Improving a minibinder against D,D-heptose 1,7-bisphosphate phosphatase

The target, D,D-heptose 1,7-bisphosphate phosphatase from Syntrophobacteraceae: MISWLGSPRPGYSRFLLLDRDGVLNVNRPDYVKSFDEVCFYPEALEALRVLESNGTGVILISNQSGINRGLIEWDDFWLIHEGVIRQAEAHGGSILAAFYCPHRPDEKCECRKPAPAMILAACRFAGINPGQTFFIGDAGSDMLAAENAGCPGIRIYRGDTAQKDMRTPPGPCFSTLLDAVLFVHTQSI

The starting design, a 65-residue minibinder: MEVEVDGRRYEVEVRETPTLRRFTVDVGGARVEVDKPLTADAEAAAREVLESGVKHMVRRRRRRR

Predicted structure:
Amino acid sequence: MISWLGSPRPGYSRFLLLDRDGVLNVNRPDYVKSFDEVCFYPEALEALRVLESNGTGVILISNQSGINRGLIEWDDFWLIHEGVIRQAEAHGGSILAAFYCPHRPDEKCECRKPAPAMILAACRFAGINPGQTFFIGDAGSDMLAAENAGCPGIRIYRGDTAQKDMRTPPGPCFSTLLDAVLFVHTQSI
Amino acid sequence: MEVEVDGRRYEVEVRETPTLRRFTVDVGGARVEVDKPLTADAEAAAREVLESGVKHMVRRRRRRR
């Protein structure tokens, strides 16, 4: 597991866990290999602004097997990471931490989704139980990771996956991150 | 521990669990943590973490205007 932990900041009353690819930016079958290949959904950037303005802290959880496949250079990975952080800030959002799995599926690591380890690490960072947040993702592996963590999942369906999905647990589904965020803000208890 | 890479010294925190070794580096007010398999040589592993691009994040400073 690779973790980037932002500077401590008070003032967040809630936290939300997000996948990156297919949630913040357009999914690439050939992997995002440089910041120039990151295409943000405009509504996802607006969603980050809405979350920040409501005191909801954002944490990223992402599988990045392109690293250990040798498709993404480590320097480029960190430039992509920094570019995503800066773009969120430029649109009035914030990302407090990010957790990444660099492993290929065949490495049998402990952190790659649908394993719950990155979700549980994010909850430890936030000082919350998994039931006190949502994990928002676009893939069946995201929904299974949420279930395995004891965290409620929300699916973003953009009609975009070319791979056969894993069995997906039932749960809320939206076409945009912004709609999912508006739903989350109605769930405050 | 201190680790020298390219003639510069870096502070790397090392912690162990039963299954992995965690390397932690301060990068301009944020923290980067990289988990690696347990190895016999912690210094070599810490050097590899820095060489994987983390050393460049430590060197970067915010520009003041």

The site combines the target's N-terminal strand, Met1 to Leu5, the loop after it, and a helical surface running from Trp74 to Glu89. The binder's fourth strand pairs with the target strand: Arg31, Glu33 and Asp35 make backbone hydrogen bonds with target Leu5, Ser3 and Met1. Between them, binder Ala30, Val32 and Val34 pack against target Trp4, Trp78 and Ile2. The binder's helix lies against target Trp74 and Trp78, and its Arg60 forms a salt bridge with target Glu82. All structures and binding outcomes here are computer predictions, not measurements.

Problem. How does R31N+E33D+V34F, in the binder's pairing strand, compare with the starting design?

Solution. Predicted binding is much weaker, and the mutant cannot be placed reliably on the target. The original residues paired with target Leu5 and Ser3 and packed against Ile2. Asparagine and aspartate are poor strand formers, and phenylalanine may be too large for the space beside Ile2. Any of these could be responsible.

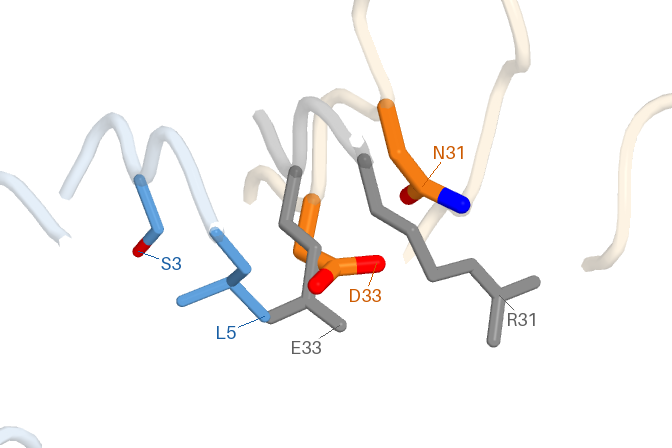
E33D and R31N, overlaid on the earlier pose near target Ser3 and Leu5, with old side chains gray, new ones orange and target residues blue. Only one of the repeated predictions is pictured each time, with dashes for its possible hydrogen bonds; the discussion ignores those that don't recur across predictions.

Problem. What happens with G53Q+H56S+R60D in the binder's helix?

Solution. Predicted affinity is far lower, and the binder sits differently. Gly53 and His56 only grazed the target, both near Asp75. Now Gln53 reaches target Ile2 and Ser56 hydrogen-bonds to Trp74, while Asp60 has no consistent partner and the salt bridge with Glu82 is gone. An acid facing that glutamate is a plausible problem, as is added bulk at position 53.

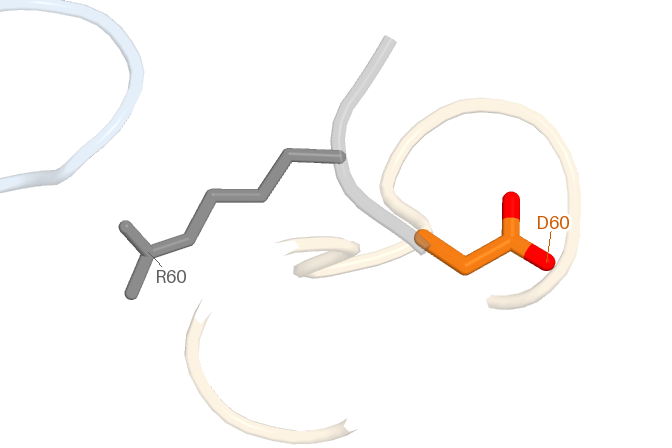
R60D, with the old binder overlaid on the new pose and no target residue near enough to draw.

Problem. What does the single strand change A30I do to the starting design?

Solution. It is predicted to be strongly deleterious, leaving no dependable pose. Binder Ala30 rested against target Trp4. Isoleucine usually suits a strand, but this version of the interface may be unable to accommodate its larger, branched side chain.

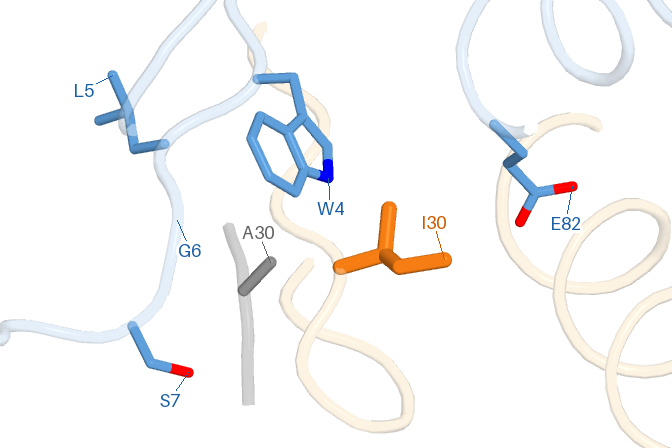
A30I, overlaid on the earlier pose among target Trp4, Leu5, Gly6 and Ser7.

Problem. How does the starting design respond to E48H in its helix?

Solution. Predicted affinity is much higher. Glu48 had no lasting target contact, whereas His48 packs against target Trp74, probably because a flat, largely neutral ring suits an indole better than a carboxylate does. Nearby, binder Val49 gains packing with Trp74 and a backbone hydrogen bond to Trp78, and Ser52 bonds to the backbone of target Asp75. Binder Val54 leaves Trp78, suggesting that the helix settles into a new fit. The E48H mutant becomes the best design so far.

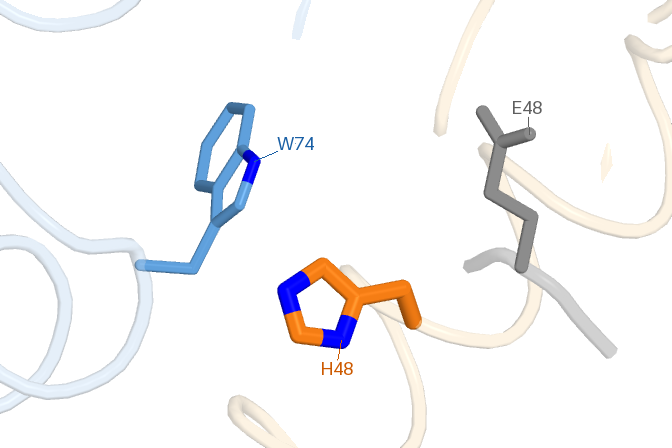
E48H beside target Trp74.

Problem. With His48 in place, what is the effect of A30V+D35P+R63L?

Solution. This mutant is a far poorer predicted binder. Binder residue 30 moves from target Trp4 to Trp78, and residue 35 from Met1 to His103. The backbone bonds to target Met1, Ser3 and Leu5 all disappear, as does the packing of binder Val32 on Trp78. Proline lacks an amide hydrogen and could well disrupt the pairing, though it is not tested alone. Leu63 removes a like-charge encounter with target Arg86 but finds no partner.

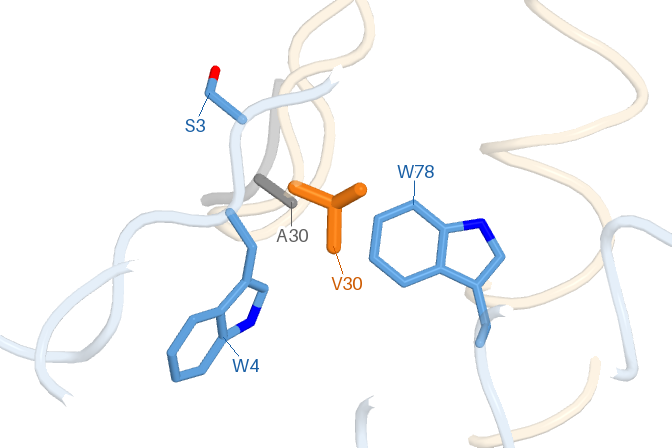
A30V near target Ser3, Trp4 and Trp78, with the old binder overlaid on the new pose.

Problem. How does L20Y+E33P+R60Y fare against the E48H design?

Solution. Its predicted binding is much weaker, with no trustworthy pose. Binder Leu20, in a loop, only brushed target Glu110. Arg60 packed against target Glu82, made a backbone hydrogen bond to Arg86 despite their like charges, and formed a salt bridge with Glu89, which tyrosine cannot replace. The likeliest suspect is Pro33, in the middle of the strand where Glu33 paired with target Ser3.

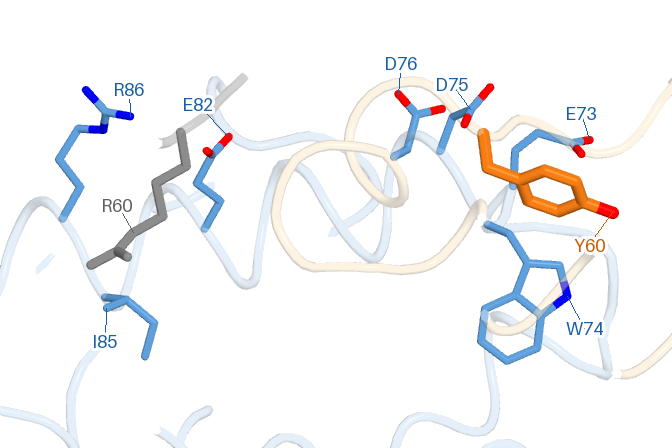
R60Y, overlaid on the earlier pose, with target residues including Glu82, Ile85 and Arg86.

Problem. What does L20F+V32K+R63Q do to the same design?

Solution. Predicted affinity falls sharply, and no convincing complex emerges. Binder Leu20 and Arg63 were peripheral, near target Glu110 and Arg86, but Val32 packed directly against Trp78. Putting a charged lysine into that hydrophobic contact is the most plausible cause.

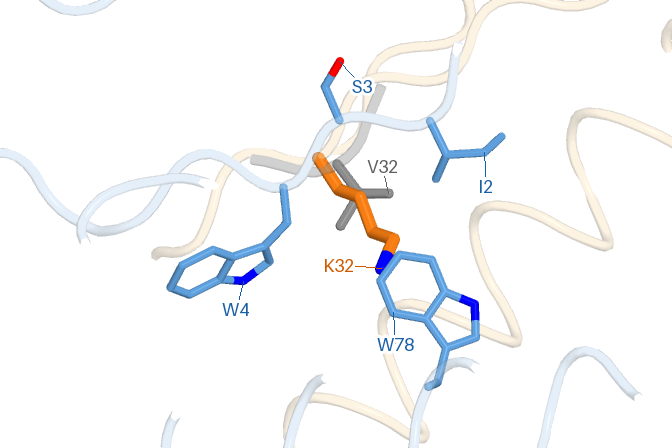
V32K, overlaid on the earlier pose near target Ile2, Trp4 and Trp78.

Problem. Where does E33Q+D35I+H48F stand relative to the E48H design?

Solution. It scores far below it in predicted binding, and its placement is uncertain. The changes affect the backbone partners of target Ser3 and Met1 and the ring against Trp74. Glutamine and isoleucine can both pair in a strand, and phenylalanine keeps a ring, so the contacts offer no clear explanation.

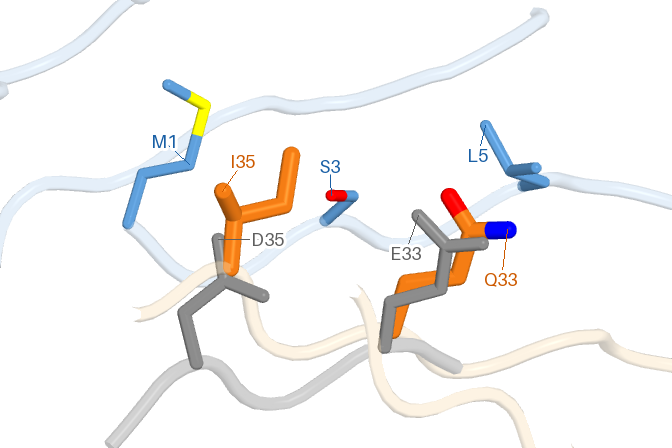
E33Q and D35I near target Met1, Ser3 and Leu5.

Problem. What comes of adding E33I+V49I+R60A to the E48H design?

Solution. Predicted binding is stronger. Binder Ile33 keeps the backbone pairing with target Ser3, and its branched side chain may steady the strand. Ile49 retains the contacts of Val49 with target Trp74 and Trp78, and its extra carbon appears to extend its reach to Ile2. Ala60 still packs against target Glu82, giving up the Glu89 salt bridge and the bond to Arg86 but also the charge repulsion there. Binder His56 gains packing with target Asp75, while Asp35 loses its packing with Met1. The credit cannot be divided among the three changes, and all join His48 in the best design so far.

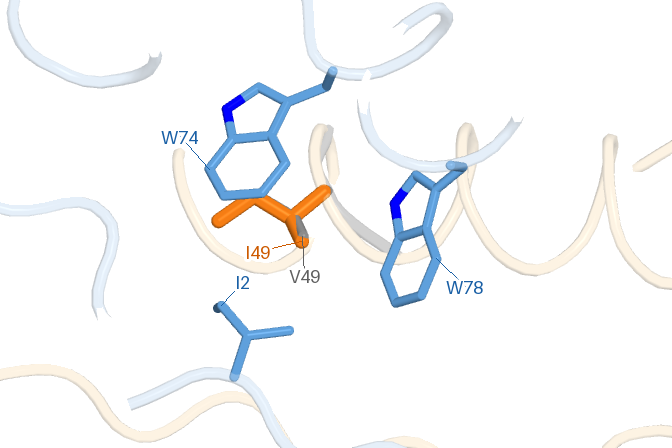
V49I among target Ile2, Trp74 and Trp78.

Problem. What does A30I do in this updated background?

Solution. Here it is predicted to be roughly neutral. Ala30 now touches target Gly6, and Ile30 reaches both Gly6 and Trp4. Binder Ile33 adds packing with target Ser3, but Met57 loses Trp4 and Trp78, and His56 loses its packing with Asp75. Gains and losses seem to cancel, so Ala30 stays. The contrast with the starting design shows that a change's effect can depend on the surrounding sequence.

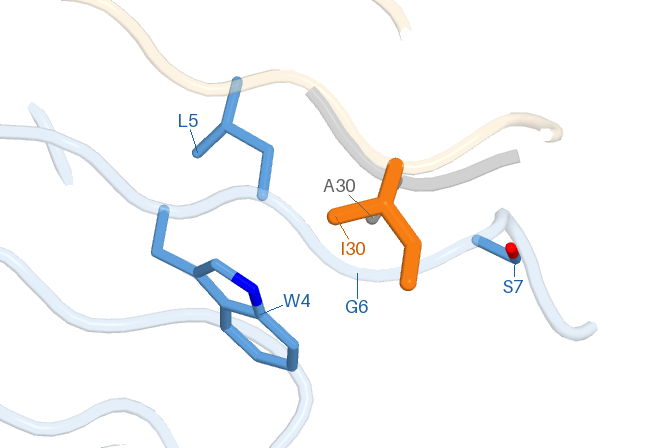
A30I beside target Trp4, Leu5, Gly6 and Ser7.

Problem. How does E11P+A30I+G53A compare with the best design so far?

Solution. Predicted affinity is about the same, and the changes are not kept. Position 11, on the binder's second strand, has no regular target contact before or after. Ile30 again adds target Trp4, and Ala53 packs against Trp78, which glycine only skimmed. Binder His56 and Ala60 gain hydrogen bonds with target Asp75 and Arg86, but Met57 again loses both tryptophans.

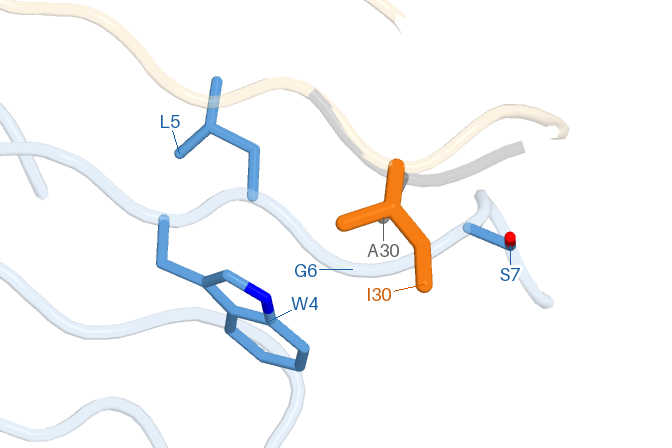
A30I near target residues Trp4 to Ser7.

Problem. What is the effect of A30V+V34E+D35E in the pairing strand?

Solution. The combination is predicted to be highly deleterious and yields no reliable pose. The original residues touched target Gly6, packed against Ile2 and paired with Met1. Since this background tolerates isoleucine at position 30, valine is an unlikely cause. Suspicion falls mainly on Glu34, which puts a charge against the hydrophobic Ile2.

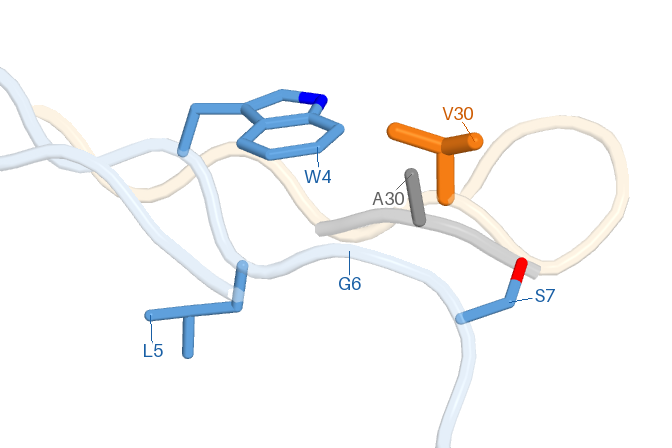
A30V, overlaid on the earlier pose near target Trp4, Leu5, Gly6 and Ser7.

Problem. What does G53A do by itself to the best design so far?

Solution. Predicted binding is essentially unchanged. The new methyl group turns a glancing contact with target Trp78 into packing, and alanine generally favors a helix. It evidently fits but brings no clear advantage, so Gly53 remains.

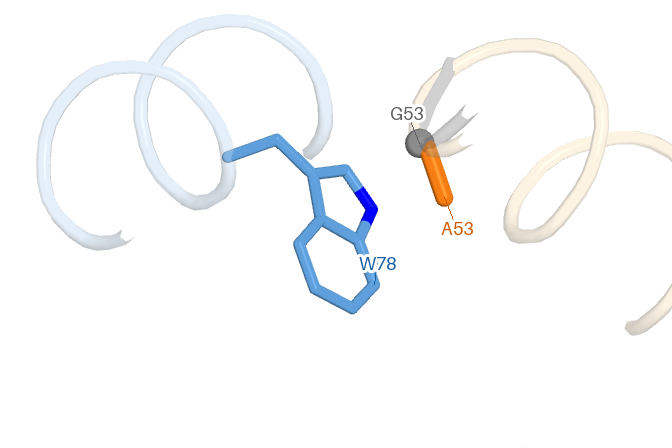
G53A beside target Trp78.

Problem. How does the mutant E11P+A30I+R63A fare?

Solution. It scores about level with the best design so far in predicted binding and is set aside. Binder Pro11 stays clear of the target, and Ala63 ends the like-charge approach to target Arg86. Ile30 contacts target Trp4 and Gly6, Ile33 packs against Ser3, and Met57 once more leaves Trp4 and Trp78. This recurring exchange suggests that binder residues 30 and 57 compete for space around Trp4.

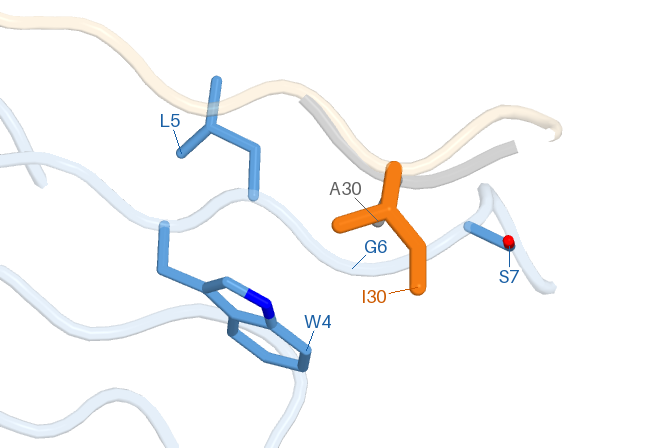
A30I with target Trp4, Leu5, Gly6 and Ser7.

Problem. What happens with R63A alone?

Solution. The change is predicted to be neutral, and Arg63 is retained. Alanine removes a positive charge near target Arg86 and makes no steady contact of its own. The repulsion is probably mild, as expected for flexible side chains at an interface's edge.

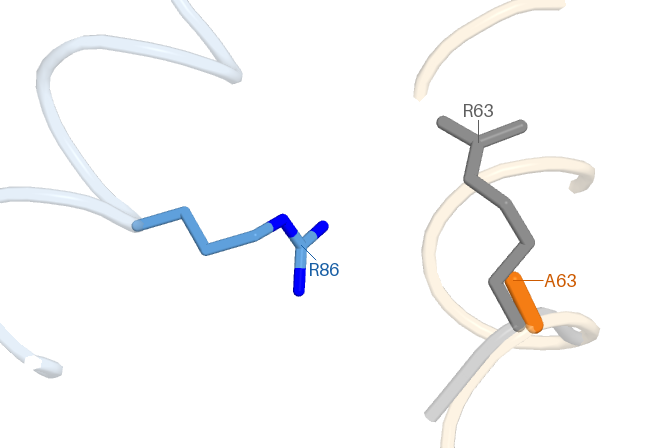
R63A near target Arg86.

Problem. What does M57I, in the binder's helix, do to the best design so far?

Solution. Predicted affinity hardly moves. Met57 packed against target Trp4 and Trp78, while the shorter isoleucine only brushes these and Glu82. Binder Gly29 gains a backbone hydrogen bond to target Ser7, which may compensate. Met57 stays, although its packing appears dispensable.

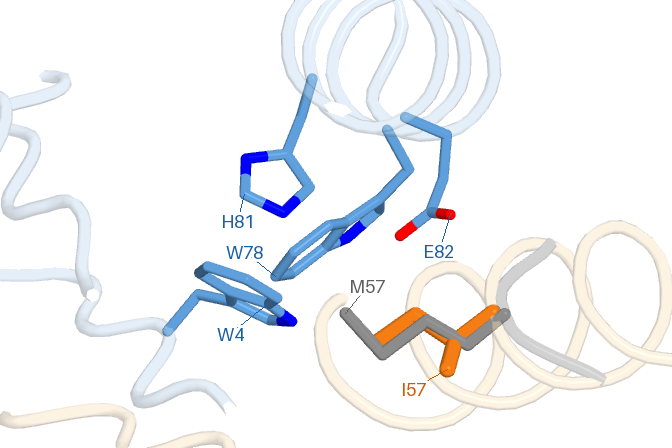
M57I among target Trp4, Trp78, His81 and Glu82.

The best design overall carries E33I+V49I+R60A on top of E48H and is a far better predicted binder than the starting design, with a confidently modelled interface.

Its sequence: MEVEVDGRRYEVEVRETPTLRRFTVDVGGARVIVDKPLTADAEAAARHILESGVKHMVRARRRRR

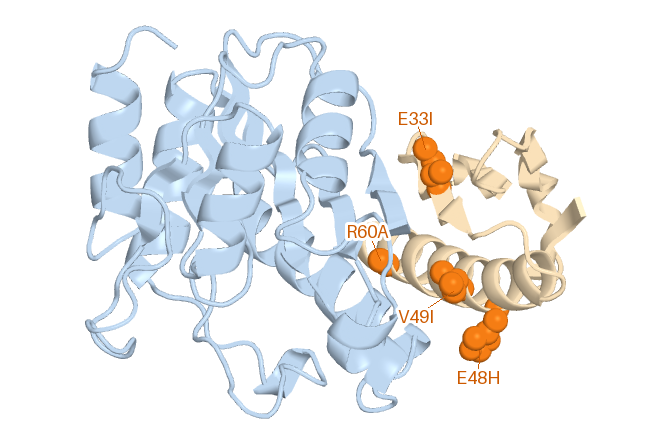
The final complex, with the target pale blue, the binder pale orange and the side chains that differ from the start as orange spheres.

For this target, the predictions favor a binder strand whose positions 31, 33 and 35 pair with target Leu5, Ser3 and Met1, with compact hydrophobic residues at 32 and 34 against Trp78 and Ile2. On the helix, they favor histidine at 48 against target Trp74, the one change that improves predicted binding in isolation. Isoleucine at 33 and 49 and alanine at 60 are favored as a group, with Ile49 bridging target Ile2 and Trp74. Polar residues complete the modelled interface: binder Ser52, Lys55 and His56 engage target Asp75, and Arg64 forms a salt bridge with Glu89.

The predictions leave some freedom for alanine at binder positions 53 and 63 and isoleucine at 57, while isoleucine at 30 is tolerated only in the improved background. They argue against proline in the pairing strand, charge at 32 or 34, bulk at 34 and an acid at 60, although each of these warnings comes from mutants with several changes.